User: What surface does this minibinder cover on the phage tail assembly protein from Roseobacteraceae?

Target: MFNIIERPTFTRTVKVRVPKDDGVDEQDFKATFNAMDDDAFNGLGMMDIEGTKEFLRQAVVSLDDLTGADGKPIPYSEEIREAVFKLAYARVALMGAFHNGMMGALPGN

Starting binder: SYTEKDAIELMKMFTGANPKEFKSYFSDDAVKLFAAVLNGDKKTAKKLVSKLLKAGDRFSILLQIDIFEGMGKDDLAKELAEIMKEEMAKQ

Folding the sequences together gives this model.
Amino acid sequence: MFNIIERPTFTRTVKVRVPKDDGVDEQDFKATFNAMDDDAFNGLGMMDIEGTKEFLRQAVVSLDDLTGADGKPIPYSEEIREAVFKLAYARVALMGAFHNGMMGALPGN
Amino acid sequence: SYTEKDAIELMKMFTGANPKEFKSYFSDDAVKLFAAVLNGDKKTAKKLVSKLLKAGDRFSILLQIDIFEGMGKDDLAKELAEIMKEEMAKQ
Repeated sequence: MFNIIERPTFTRTVKVRVPKDDGVDEQDFKATFNAMDDDAFNGLGMMDIEGTKEFLRQAVVSLDDLTGADGKPIPYSEEIREAVFKLAYARVALMGAFHNGMMGALPGN
Repeated sequence: SYTEKDAIELMKMFTGANPKEFKSYFSDDAVKLFAAVLNGDKKTAKKLVSKLLKAGDRFSILLQIDIFEGMGKDDLAKELAEIMKEEMAKQ
């Protein structure tokens, strides 16, 4: 039986390169994404940063293992999602992790 | 002016991509696009955006827009986004 309504999800470690004065600080968290076919991706009309944020809103199911400046966990919420999406280096990392996850299901190691 | 080698170094720095990931994210034309935008070469950038869109590769263009913003080069991010919008309207 094939269920065309159910969308598969996948989880990846997202490695974020946070700019620092003397280089980058590499931080990570977990993101769970919806799989998305080429037609859905291309149909979003993404042409700028706001379009990329809208894509990520649709693709991201959850962000986990987020911590605050005090080192305490921050639970996933729409508010924290939007705070993460404001950061260019976080968007770059999320786009890469999504791409890797979509491509990682393909053969050719 | 910026070379393709300079573009590759910046793109690697901001993505953290290993060599396999980098090739998956960015075709040769995507690397040339990044260099063209860095150099203010709008005519070459328009040609390369059109070529990437015809190949079905929006991902690499969108990722570059975010990389330019992360570099603090908001004017380049806006320019590339405007070029993308113009070239998509022609498709």

Reply: It covers a helical face running from target Ala88 to Asn100, plus a neighbouring loop carrying Met46, Met47 and Asp48. The binder's fifth helix forms the centre of the interface, supported by helices 1, 2 and 6. All structures and binding outcomes here are computed predictions, not measurements.

User: Take each candidate as a mutated version of the incumbent, the best binder so far. Should I expect Thr15→Glu/Ala81→Trp to leave binding intact, or change it?

Reply: Expect a large change for the worse. Originally, Thr15 in helix 1 rests on target Val92, and Ala81 in helix 6 on target Asp48. The candidate cannot be placed reliably. Charge beside valine or bulk against the loop could be responsible.

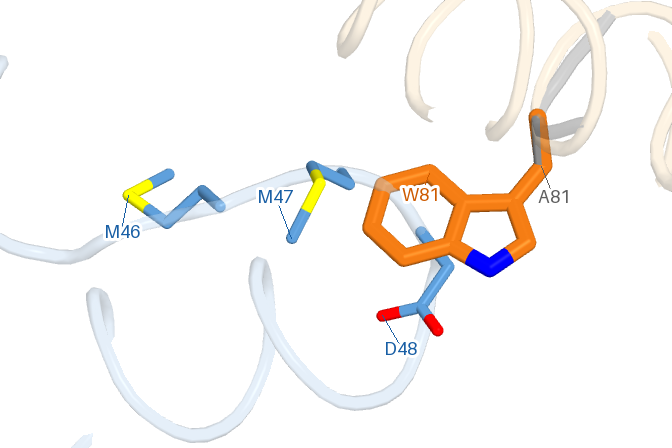
Ala81→Trp is overlaid on the earlier pose, with the old side chain gray, the new one orange, and target Met46, Met47 and Asp48 blue. Each close-up shows one of several predicted models, with close polar atoms joined by dashes; the description keeps to bonds found in a majority of the models.

User: Is Gly70→Ala predicted to improve on the incumbent?

Reply: Yes, and it is carried forward. Gly70 in helix 5 only grazes target Ala88, whereas alanine sits against both Ala88 and Tyr89. The methyl group probably fills a small gap and may steady the helix. Binder Leu62 and Asp66 also reach target Thr52.

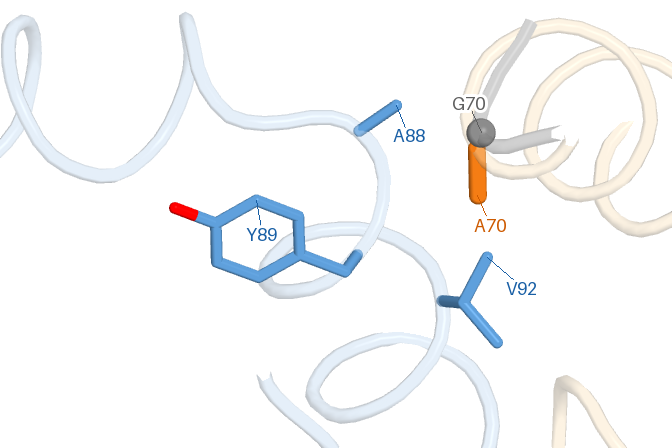
Gly70→Ala is shown with target Ala88, Tyr89 and Val92.

User: Tell me whether Phe59→Val/Asp66→Ile leaves binding better or worse.

Reply: Far worse, as modelled. Both lie in helix 5. Val59 still meets target Met95 and His99. Ile66 adds nonpolar contacts but gives up aspartate's hydrogen bond to target Thr52 and salt bridge to Arg91. Losing either the ring or those polar links could matter.

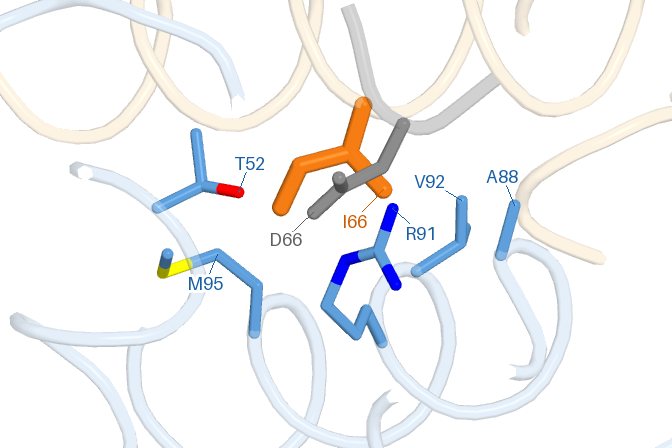
Asp66→Ile is shown with target Thr52, Arg91 and Met95.

User: Does Met13→Ala/Tyr25→Phe weaken binding?

Reply: No, predicted binding looks unaffected, so the incumbent stays. Binder position 13 bonds to target Arg17 through backbone, a link that survives with alanine. In helix 2, Phe25 still lies against target Gly96, His99 and Asn100, suggesting that tyrosine's lost hydrogen bonds to Gly96 and Asn100 are dispensable.

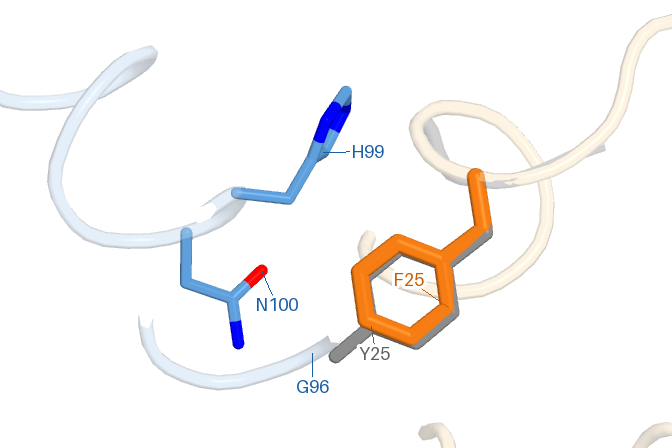
Tyr25→Phe is shown with target Gly96, His99 and Asn100.

User: Is Ser24→His likely to be harmful?

Reply: Yes, harm is predicted. This helix 2 position keeps its backbone hydrogen bond to target His99 but loses the one from serine's hydroxyl. The larger ring may fit poorly so close to another histidine.

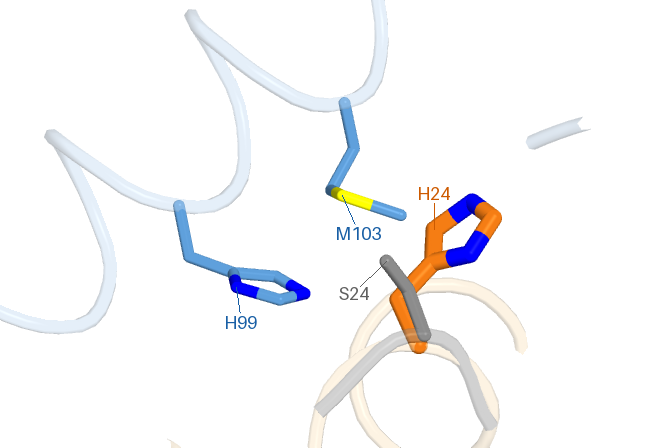
Ser24→His is shown with target His99 and Met103.

User: Should I expect Leu62→Gln to change binding?

Reply: Yes, for the worse in the prediction. Leu62 in helix 5 touches target Thr52. Glutamine hydrogen-bonds to that residue and meets target Met46, while binder Asp66 loses its packing against target Arg91. An amide probably suits these methionine-rich surroundings less well.

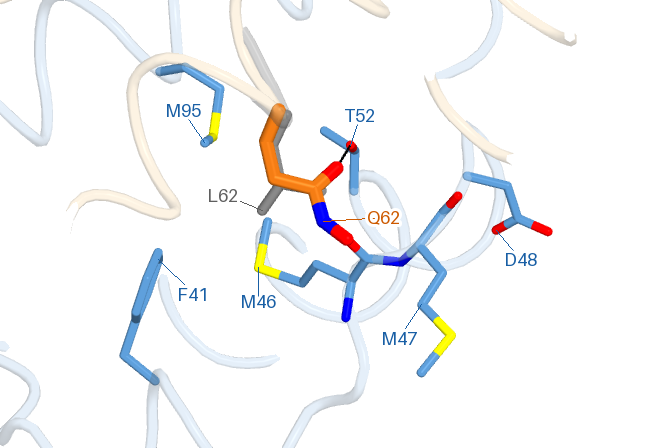
Leu62→Gln is shown with target Met46, Met47, Thr52 and Met95.

User: Is Leu63→Asp predicted to be an improvement?

Reply: No, a large step backward. Leu63 in helix 5 nestles against target Val92 and Met95. Aspartate scarcely reaches them, and the binder shifts, losing hydrogen bonds to target Arg17, His99 and Asn100. Burying a charge on this greasy patch is probably costly.

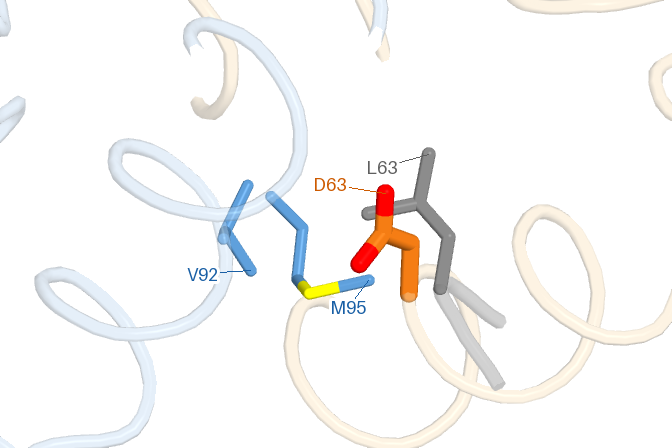
Leu63→Asp is shown with target Val92 and Met95.

User: Does Phe59→Leu leave binding better or worse?

Reply: Much worse, by prediction. Phenylalanine lies against target Met95 and His99, while the leucine candidate has no dependable placement. Since leucine is also hydrophobic, the ring's size or flat shape seems to matter.

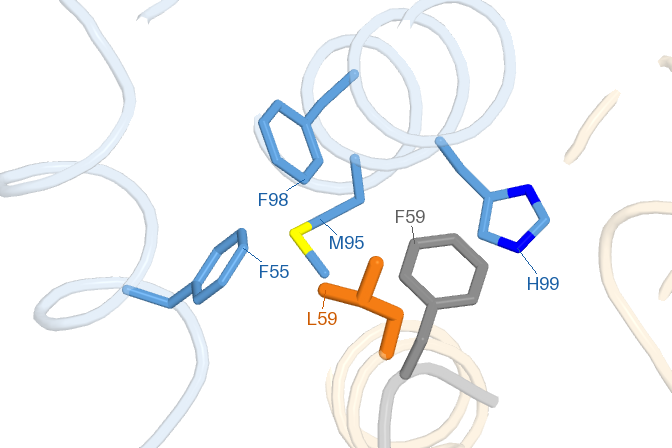
Phe59→Leu is shown with target Phe55, Met95, Phe98 and His99.

User: Does Asp66→Trp weaken binding?

Reply: Yes, predicted binding falls sharply. Tryptophan hydrogen-bonds to target Thr52 and the Met46 backbone, but abandons Arg91. The binder shifts, and its first two helices lose contacts. The indole is probably too large for this central site.

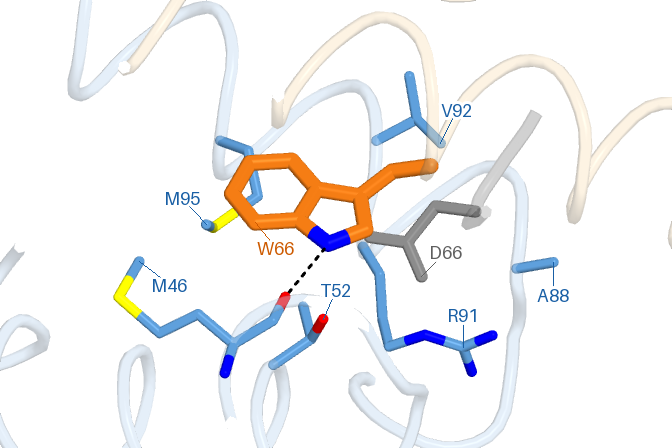
Asp66→Trp is shown with target Met46, Thr52, Arg91 and Met95.

User: Is Asp66→Asn likely to be harmful?

Reply: No, it is predicted to help, and it joins Ala70 in the incumbent. Asparagine keeps the hydrogen bond to target Thr52, replaces the Arg91 salt bridge with a hydrogen bond, and touches Met95. A compact polar group apparently matters more here than negative charge, perhaps because a neutral amide is easier to bury.

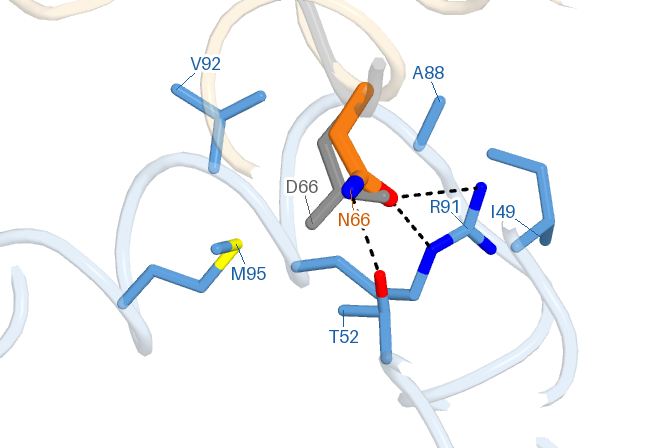
Asp66→Asn is shown with target Thr52, Arg91 and Met95.

User: Should I expect Glu21→Asp/Ile65→Trp to leave binding intact?

Reply: No, expect it to be far worse. Asp21 in helix 2 still hydrogen-bonds to target Asn100 but no longer rests against it. In helix 5, Ile65 touches target Ile49, whereas tryptophan also spreads over Met47 and Asp48. The binder shifts, and its Ser24 lets go of target His99. Tryptophan's bulk is a plausible cause, though neither mutation is isolated.

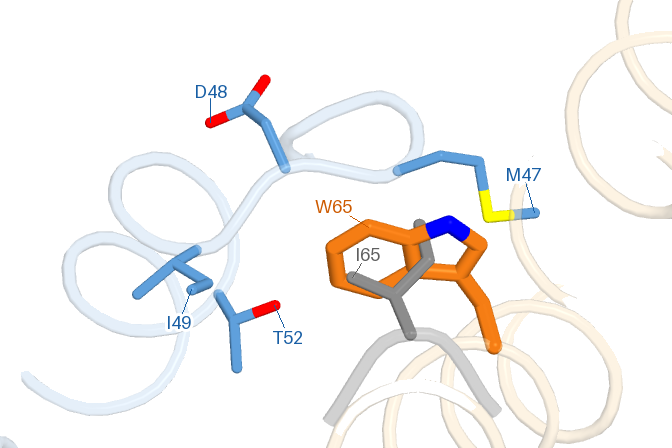
Ile65→Trp is shown with target Met47, Asp48 and Ile49.

User: Is Ile67→Trp predicted to improve on the incumbent?

Reply: No, it is a major setback. Either side chain meets target Val92 from helix 5, but with tryptophan, binder Ser24 loses its hydrogen bonds to target His99, and binder Phe14 reaches target Tyr89. The added volume may disturb how the binder's helices sit.

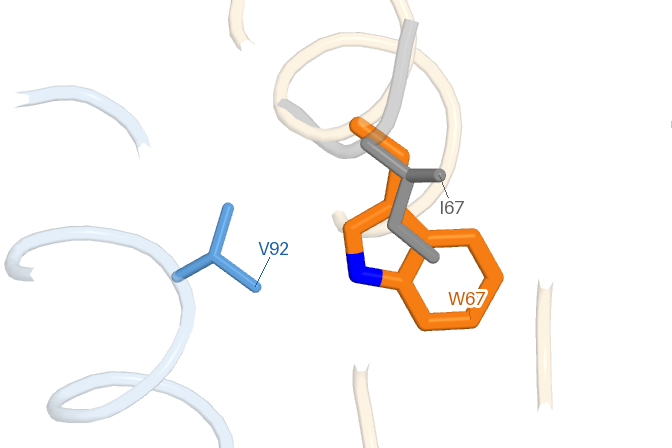
Ile67→Trp is shown with target Val92.

User: Tell me whether Tyr25→Leu/Leu62→Ile makes binding better or worse.

Reply: Neither; modelled binding is about equal. Leu25 keeps target His99 but loses Gly96 and Asn100. Ile62 loses target Asp48 and Thr52 while holding Met46, Met47 and Met95, which may be the contacts that count. The incumbent stays.

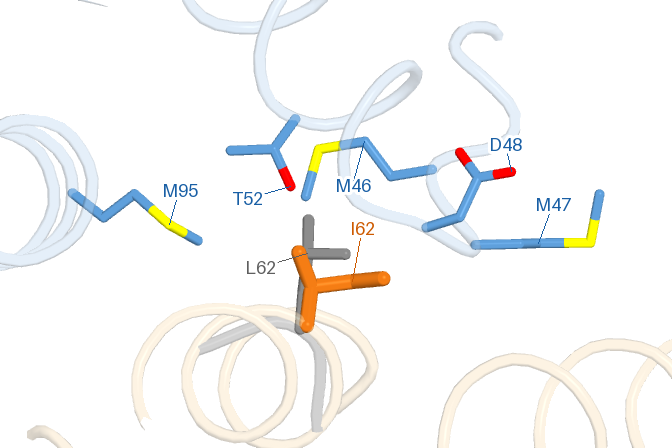
Leu62→Ile is shown with target Met46, Met47 and Met95.

User: Does Arg58→Asn/Ile65→Gln weaken binding?

Reply: No, it strengthens predicted binding, and both mutations are kept. In helix 5, Asn58 rests against target Asn42, where arginine bonds to the backbone. Gln65 leaves target Ile49 to hydrogen-bond with the Met47 backbone and touch Asp48, while binder Asn66 picks up that isoleucine. An amide may suit the loop's exposed backbone, but the credit belongs to the pair.

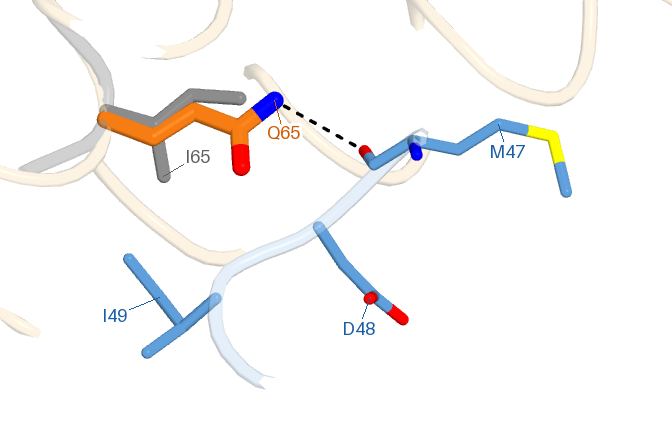
Ile65→Gln is shown with target Met47, Asp48 and Ile49.

User: Is Tyr25→Leu alone likely to be harmful?

Reply: No, it is predicted to be neutral and is not adopted. Leucine again retains only target His99, while binder Phe59 gains target Phe55 and Phe98. Tyrosine's hydrogen bonds once more look optional.

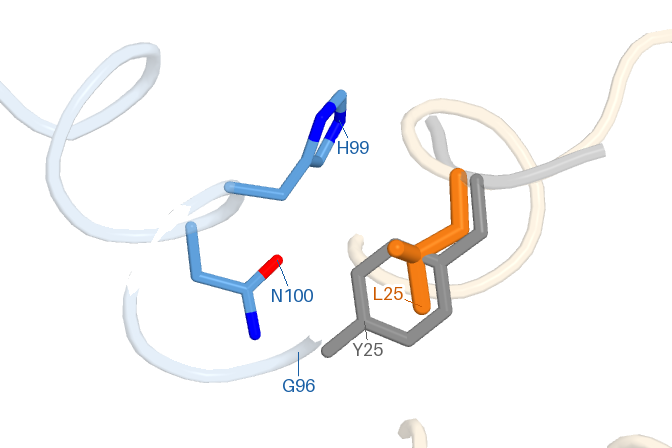
Tyr25→Leu is shown with target Gly96, His99 and Asn100.

User: Should I expect Gln65→Lys to change binding?

Reply: Yes, expect it to be much worse. Lysine keeps the bond to the target's Met47 backbone but leans on Met47 instead of Asp48. Farther away, binder Met13 and Glu21 lose target Arg17 and Asn100, respectively. The local contacts do not explain so large a drop.

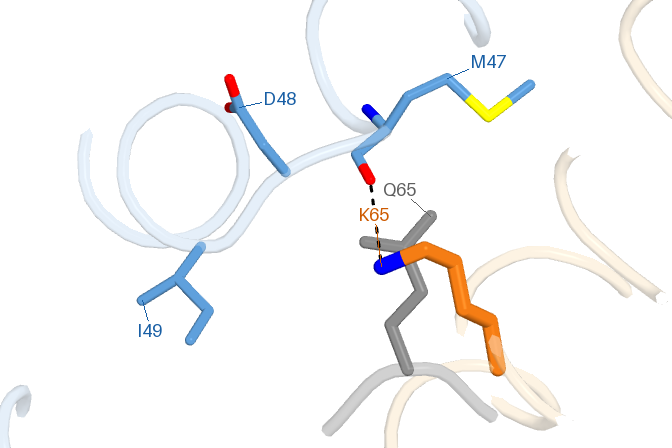
Gln65→Lys is shown with target Met47, Asp48 and Ile49.

User: Is Met88→Ala predicted to be an improvement?

Reply: No, roughly equal, so methionine stays. From helix 6, it covers target Gly45 and Met47, and alanine still reaches Met47. A long side chain seems unnecessary at this edge.

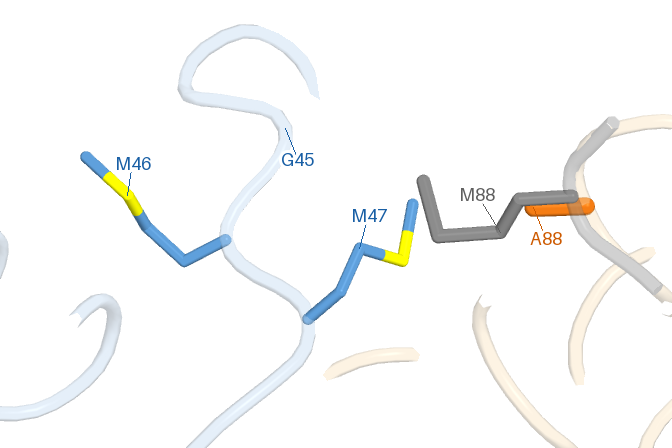
Met88→Ala is shown with target Gly45, Met46 and Met47.

User: Does Ser24→Asn leave binding better or worse?

Reply: Neither; computed binding is about equal, and serine stays. Like histidine, asparagine keeps only the backbone hydrogen bond to target His99. Histidine's penalty therefore probably reflects its size or shape more than the missing hydroxyl bond.

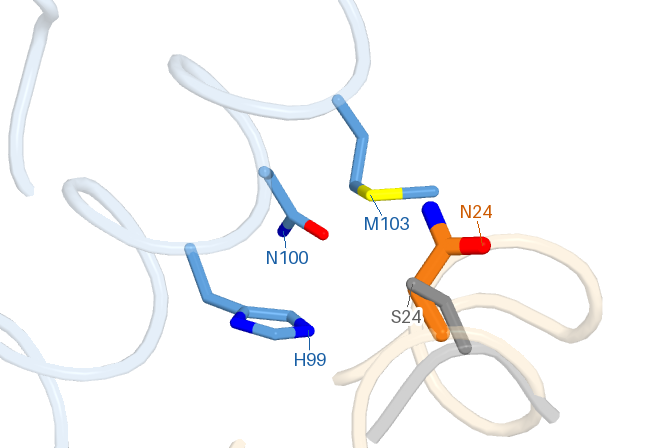
Ser24→Asn is shown with target His99, Asn100 and Met103.

User: Which design comes out best overall?

Reply: The incumbent carrying Arg58→Asn/Ile65→Gln/Asp66→Asn/Gly70→Ala. It is predicted to bind far better than the start, with a confidently modelled interface.

Final binder: SYTEKDAIELMKMFTGANPKEFKSYFSDDAVKLFAAVLNGDKKTAKKLVSKLLKAGDNFSILLQQNIFEAMGKDDLAKELAEIMKEEMAKQ

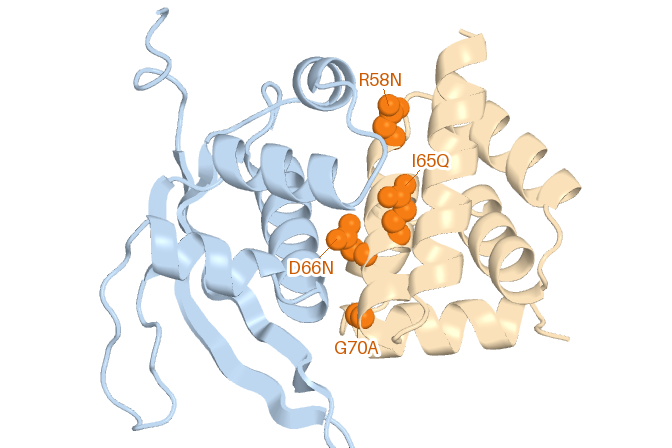
The final complex has the target pale blue, the binder pale orange, and side chains that differ from the start as orange spheres.

User: What does this target want from a binder?

Reply: The predictions favor a closely fitted hydrophobic face on helix 5. That means an aromatic Phe59 against target Met95 and His99, leucine or possibly isoleucine at 62 beside the target's loop methionines, Leu63 and Ile67 on target Val92, and a small Ala70 against target Ala88 and Tyr89.

Alongside these, they favor neutral amides: binder Asn66 linking target Thr52 and Arg91, and, as a pair, Asn58 at target Asn42 with Gln65 at the target's Met47 backbone. Binder positions 13, 25 and 88 tolerate smaller side chains, and 24 accepts serine or asparagine.

They disfavor shrinking binder Phe59, putting glutamine at 62 or histidine at 24, and adding charge at 63 or 65. Every candidate that introduces tryptophan is predicted to bind far worse, even where it gains contacts, so fit appears to matter more than bulk.